# A minibinder against a DUF600 domain-containing protein

## The starting interface

The target is a DUF600 domain-containing protein from Pseudomonadota, and the starting design is an 86-residue minibinder. All structures and binding outcomes described here are computed, not measured.

Target sequence: MSIEQQVRILNSLTQIMHDSAAGNYDEMCCEFEYEAYDGGWSVGSKYSFILGGVTVSELLDDPEDNASDFVHELHELMKSHTGGDWKKFVLSIDPNGKANTKFIY

Starting design: NKLVGDYPEYGLFVASIAIIKNGKPVAEIKHFLPASVMNGITEEEAQEILSDMYERAKAKAERLAKKNNADAVIISLYLEIREEKQ

Structure prediction before any mutation:
Amino acid sequence: MSIEQQVRILNSLTQIMHDSAAGNYDEMCCEFEYEAYDGGWSVGSKYSFILGGVTVSELLDDPEDNASDFVHELHELMKSHTGGDWKKFVLSIDPNGKANTKFIY
Amino acid sequence: NKLVGDYPEYGLFVASIAIIKNGKPVAEIKHFLPASVMNGITEEEAQEILSDMYERAKAKAERLAKKNNADAVIISLYLEIREEKQ
């Protein structure tokens, strides 16, 4: 039931990452951090891509701040569905274009 | 004490942190608080909430700046109004 929503969120995050490198990368990776506070929450991001053996670290090109909303939505969706409360989420694209996810508790 | 006015349901206070290394932002953290939590409280209570939000962001920025050996940290606090999604 929530699988379609998770895929939609992951695809949206991947698109933001892709656009942030202007589609010009061999690999890319973004580490997202989530934390809940009384009445609020926080989202951190650390983005990089590899091109020609060189790692480039920079912010996501996300002027409307959609990535933060997607990460918040993903965390709430997964917590409500599985009960999990991950603190970090790593989204990466390997050289073959395969997306990988890793949740860190 | 006057009560704080009506903030929209989709309004967020944001404390945004950018970590700068070699003249370039390399990491970002945003703290979010629904602005509606300010509705119906005193100005003194609202100032305490915003001050706590800023101090939380500052403390985290200082920790991350040290971890990343950062050149600078930029902290912004602002109100953002999001469009309702239906």
């Amino acid at each position: 039931m929530s699988i379609e929503q998770q895929v939609r969120i992951l695809n949206s995050l991947t698109q933001i990452m892709h656009d942030s490198a202007a589609g010009n990368y061999d690999e890319m990776c973004c580490e997202f951090e989530y934390e809940a506070y009384d009445g609020g929450w926080s989202v951190g991001s650390k983005y990089s891509f590899i091109l020609g053996g060189v790692t480039v670290s920079e912010l996501l090109d996300d002027p409307e701040d959609n990535a933060s909303d997607f990460v918040h939505e993903l965390h709430e969706l997964m917590k409500s569905h599985t009960g999990g409360d991950w603190k970090k989420f790593v989204l990466s694209i390997d050289p073959n274009g395969k997306a990988n996810t890793k949740f860190i508790y | 004490n006057k009560l704080v006015g009506d903030y929209p349901e989709y309004g967020l206070f944001v404390a945004s942190i950018a970590i700068i290394k070699n003249g370039k932002p390399v990491a970002e953290i945003k703290h979010f608080l629904p602005a509606s939590v300010m509705n119906g409280i005193t100005e003194e209570e609202a100032q305490e909430i915003l001050s706590d939000m800023y101090e939380r962001a500052k403390a985290k920025a200082e920790r991350l700046a040290k971890k990343n050996n950062a050149d600078a940290v930029i902290i912004s606090l602002y109100l953002e109004i999001r469009e309702e999604k239906q």

Binder strand 2 pairs with a target strand, with E28, K30 and F32 forming backbone hydrogen bonds to target S45, V43 and W41, respectively. Binder helix 1 reaches target E33, E35, Y37 and K46, while R82, in a binder loop, forms salt bridges with target D65 and D69. Each candidate is built from and compared with the reference, the best design so far. Substitutions always refer to the binder.

## Strand 2 and its flanks

In the E28P/K67W variant, predicted recognition of the target is poorer. Proline keeps the strand contacts with target S45 and L59, and W67 in helix 1 removes a positive charge near target K88 without finding a partner. Binder V26 and N68 lose target S57 and K46, possibly because proline, lacking an amide hydrogen, strains the strand.

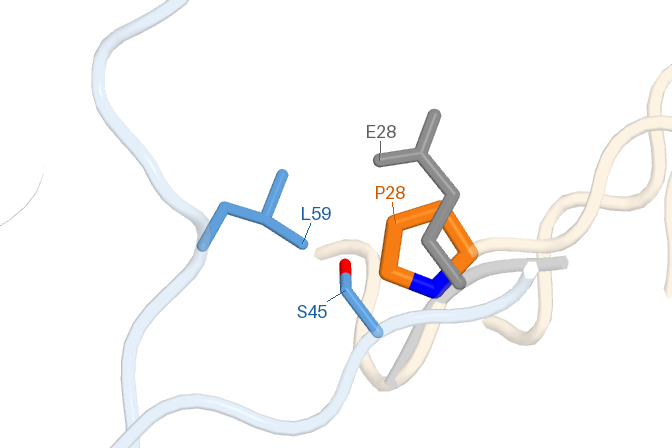
E28P beside target S45 and L59, with the old side chain gray, the new one orange and target residues blue. Only one of the repeated predictions is pictured each time, with dashes for its possible hydrogen bonds; the description keeps to bonds found in a majority of the models.

The E28Q/P34Q/K60R variant, set against the reference, is a much weaker binder in the prediction. Q28 gives up packing on target L59, and Q34 trades packing on target W41 for a backbone bond to G39. In helix 1, R60 keeps the salt bridges and adds target S42, but R82 loses target D65. The lost packing may outweigh the new polar contacts.

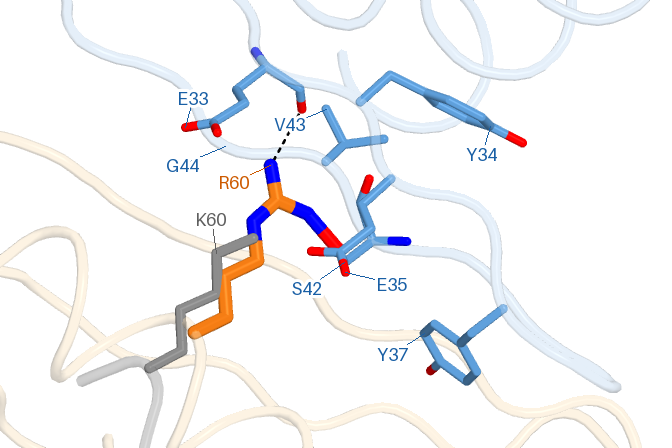
K60R with target E33, E35, Y37 and S42.

Predicted binding after L33G/R82D deteriorates sharply. The pose changes, and position 33, formerly against target G39, only grazes L59. Glycine may loosen the strand, while aspartate cannot replace arginine's salt bridges to the acidic target D65 and D69.

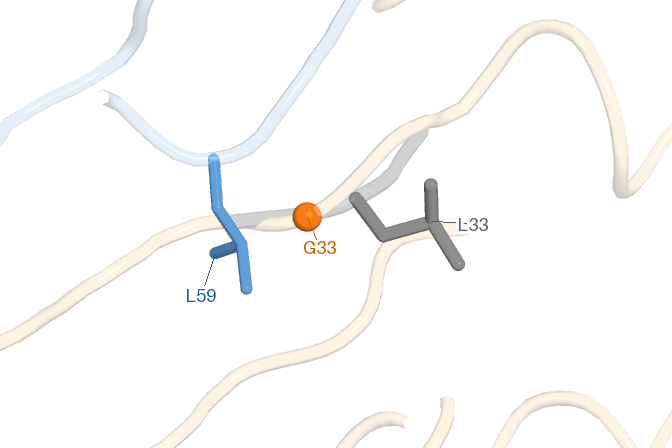
L33G near target L59, with the old binder superposed on the new pose.

In the P34K/E80L variant, predicted recognition is intact. K34 still rests on target W41 and adds a backbone bond to G39. L80, in strand 3, removes a negative charge near target D65, but R82 exchanges its D65 salt bridge for a bond to the target E64 backbone. Gains and losses may cancel, and the reference stands.

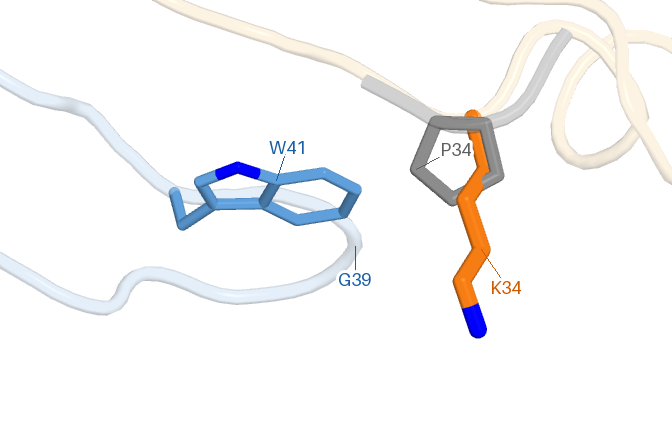
P34K with target G39 and W41.

The K24S/V26F/L33D variant is expected to bind far more weakly than the reference. These strand residues previously met target S57, E58 and G39. The candidate cannot be placed reliably on the target, so contacts offer no explanation.

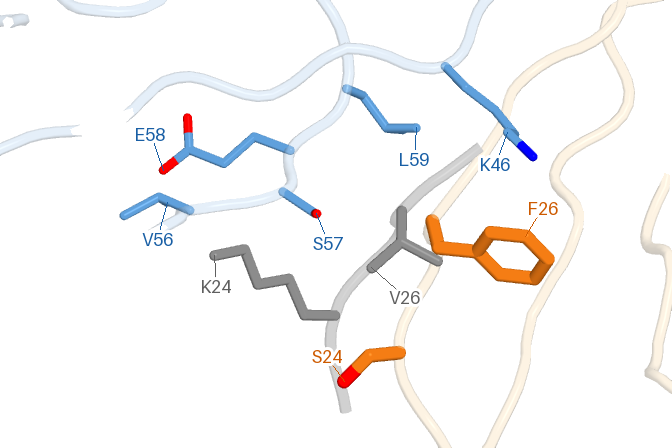
V26F and K24S with target V56, S57, E58 and L59.

## The surface around target W41

Modelled binding after F32I/R82Q deteriorates. I32 keeps target W41 and gains a backbone bond to Y37, but loses the phenyl ring's packing on V43 and S68. Neutral Q82 offers only a hydrogen bond to target D69 in place of salt bridges. New contacts from binder Y78 and E80 to target D65 apparently do not compensate.

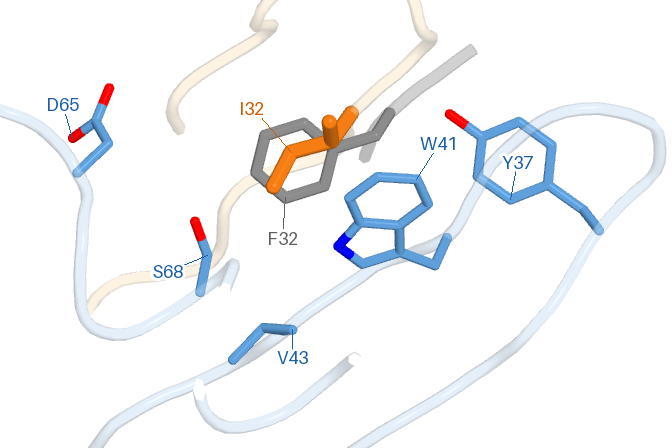
F32I with target Y37, W41, V43, D65 and S68.

In the P25K/E28Q/F32H variant, predicted recognition is poorer. K25 and Q28 preserve the earlier contacts, including packing on target L59. H32 adds hydrogen bonding to target W41 but no longer touches V43 or S68, suggesting that its smaller ring covers this surface less well.

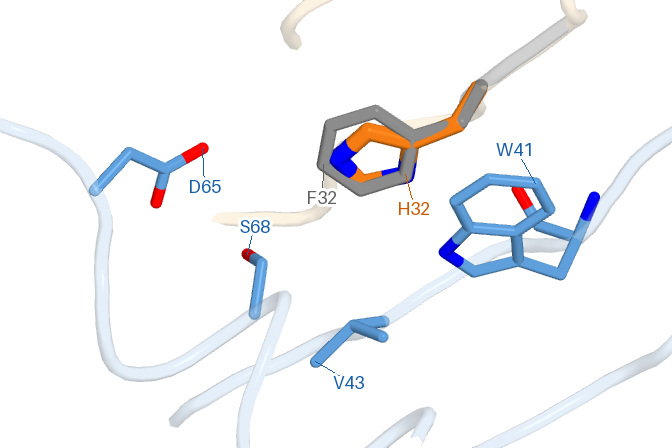
F32H with target W41, V43, D65 and S68.

The A18L/F32Y/L64Y variant is predicted to be a stronger binder and becomes the reference. Y32 loses target V43 but still packs on W41 and S68; its hydroxyl permits hydrogen bonds to D65 and S68, and its backbone bonds to Y37. In helix 1, Y64 packs and hydrogen-bonds with target E33, where leucine made no steady contact. L18, in strand 1, brushes target L59, which E28 releases. Either tyrosine could account for the gain.

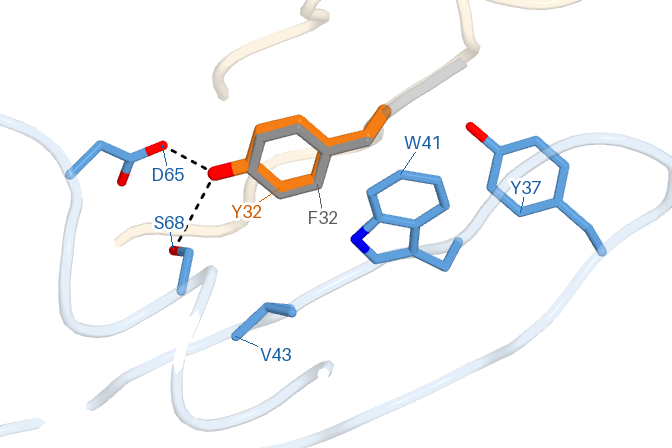
F32Y with target Y37, W41, V43, D65 and S68.

Computed binding after K24L/Y32T/N68Q deteriorates. T32 retains only target W41, probably being too short to reach D65 and S68. L24 loses the hydrogen bond to the target S57 backbone, and Y64 disengages from target E33. Q68 keeps its bond to target K46 and adds packing there, while K60 gains target S42.

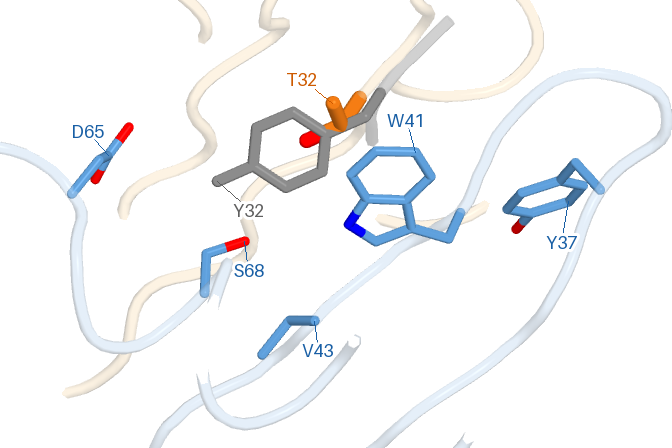
Y32T with target Y37, W41, V43, D65 and S68.

## Strand 2 and the adjacent helix

In the K30G/L33E variant, predicted recognition is far poorer. No dependable binding arrangement emerges. Glycine removes the lysine that paired with target D65, and glutamate puts charge where leucine met target G39; either might unsettle the strand.

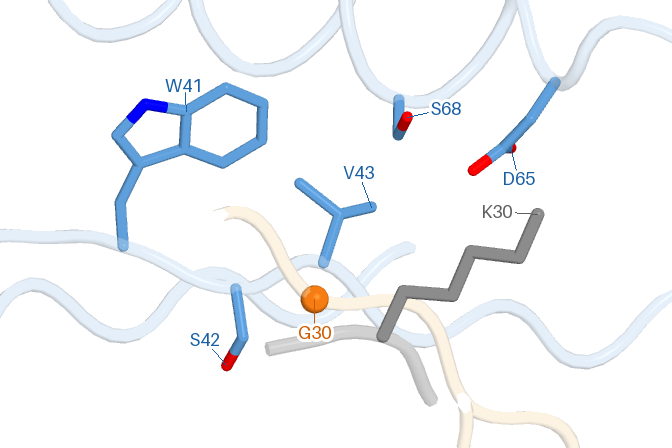
K30G with target W41, S42, V43, D65 and S68.

The K60R/Y64Q/K67H variant is modelled as an equivalent binder, leaving the reference unchanged. R60 bridges target E33 as well as E35 and hydrogen-bonds to S42, perhaps offsetting Q64, which scarcely reaches E33. H67 eases the charge opposition with target K88 but makes no lasting contact.

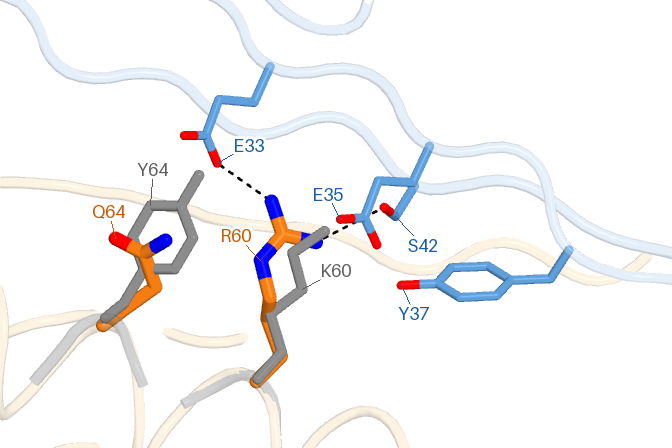
K60R and Y64Q with target E33, E35, Y37 and S42.

Predicted binding after K24W/N68Q remains comparable, and the candidate is not retained. W24 exchanges the bond to target S57 for packing on E58, Q68 adds packing on target K46, and Y64 again loses target E33. Both substitution sites thus tolerate some change, and the earlier K24L/Y32T/N68Q decline more plausibly stems from positions 24 or 32.

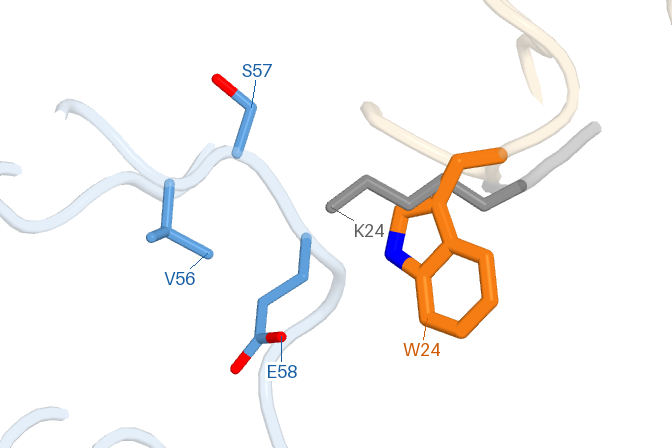
K24W with target V56, S57 and E58.

In the V26Q/K30Y variant, computed recognition is much poorer. The strand shifts into another pose: position 26 leaves target S57 to pair with W41, and Y30 lies over target S42 and G44, bonding to the V43 and S45 backbone. Tyrosine cannot supply the salt bridge to target D65, which may help set the strand's alignment.

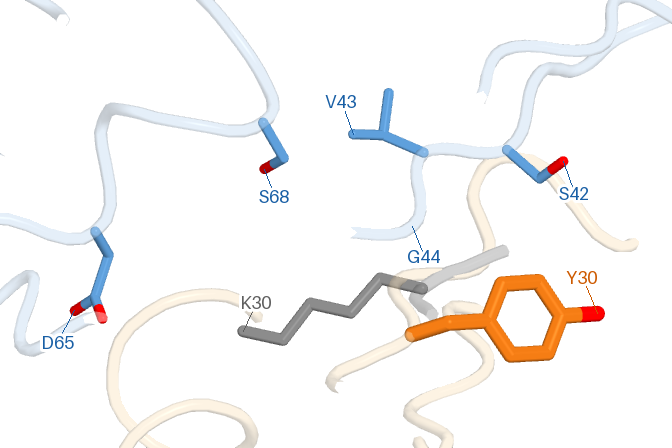
K30Y with target S42, V43, G44, D65 and S68.

The L18Y/K30Y/R56W variant is also predicted to be a much weaker binder. The pose again differs, with Y30 bonding to target E33 instead of D65. Y18 loses its light touch on target L59, and helix position 56 moves from target Y37 to L59. K30Y is common to both displaced candidates and is the likeliest cause, although it is never tested alone.

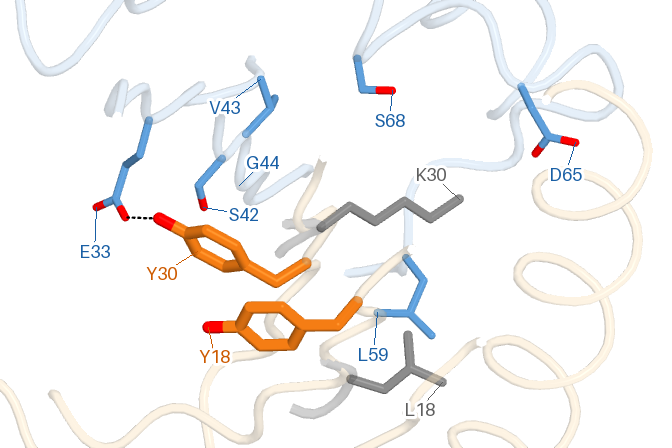
K30Y and L18Y with target E33, V43, G44, L59 and D65.

## Helix 1 near target K46 and K88

Predicted binding after K67E/A72S improves, and this candidate becomes the reference. Neither E67 nor S72, in strand 3, touches the target steadily. N68 gains packing on target K46, but Y32 and R82 lose their bonds to target D65, and binder E28 and R63 approach like charges. Reversing the charge near target K88 may help, though the contacts do not clearly explain the gain.

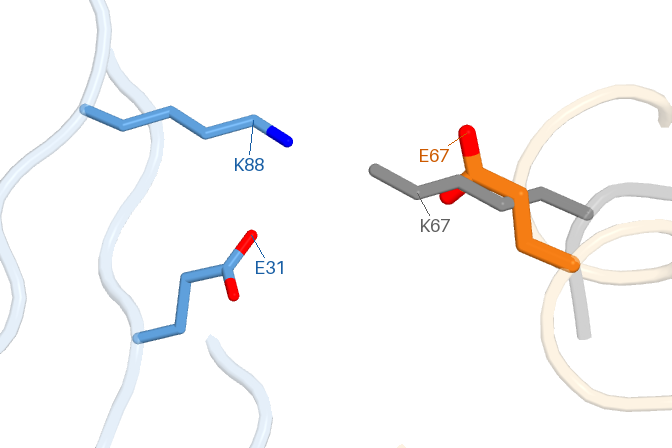
K67E with target E31 and K88.

In the Y10N/A15I/N68E variant, predicted recognition is better, and the substitutions are kept. N10, in a loop, and I15, in strand 1, remain out of contact. E68 turns asparagine's hydrogen bond with target K46 into a salt bridge. E67 now bridges that lysine too, Y64 packs against it, and Y32 regains target D65. Charge complementarity is a plausible explanation, though indirect effects of N10 and I15 cannot be excluded.

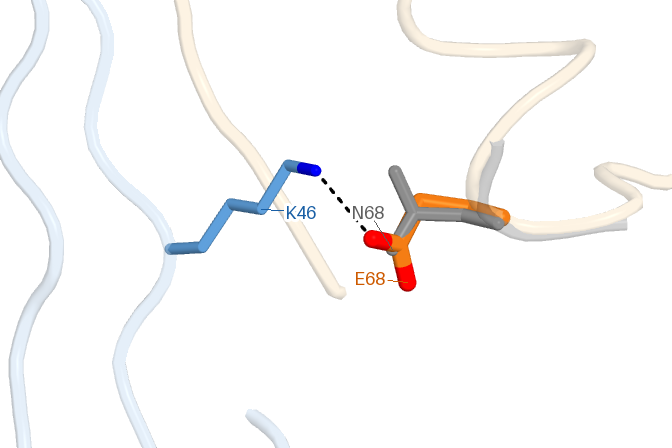
N68E with target K46.

## The complete interface

The best design carries Y10N, A15I, A18L, F32Y, L64Y, K67E, N68E and A72S. Its interface is modelled with confidence, and its predicted binding is far better than the starting design's.

Final design: NKLVGDYPENGLFVISILIIKNGKPVAEIKHYLPASVMNGITEEEAQEILSDMYERAKAKAERYAKEENADSVIISLYLEIREEKQ

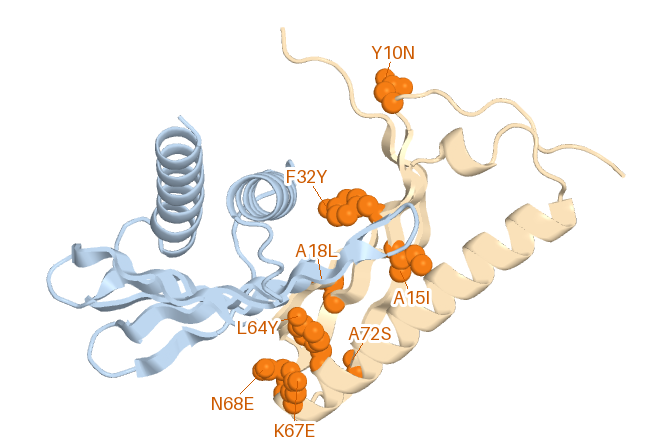
The final complex, with the target pale blue, the binder pale orange and side chains that differ from the start as orange spheres.

The predictions favor a binder strand paired with target W41, V43 and S45 through positions 32, 30 and 28. Along it, they favor lysine at 30 for target D65, tyrosine at 32 to cover target W41 and hydrogen-bond with D65 and S68, leucine at 33 against target G39, and packing on target W41 from 34. On helix 1, they favor a basic residue at 60 for target E35, tyrosine at 64 between target E33 and K46, and glutamates at 67 and 68 for target K46. Arginine at 82 suits target D69.

Because substitutions come in groups, individual effects remain inferences. With that caveat, the predictions argue against removing the positive charge at 30 or 82, shrinking the side chain at 32, placing glycine or an acid at 33, and replacing glutamate at 28 with proline or glutamine.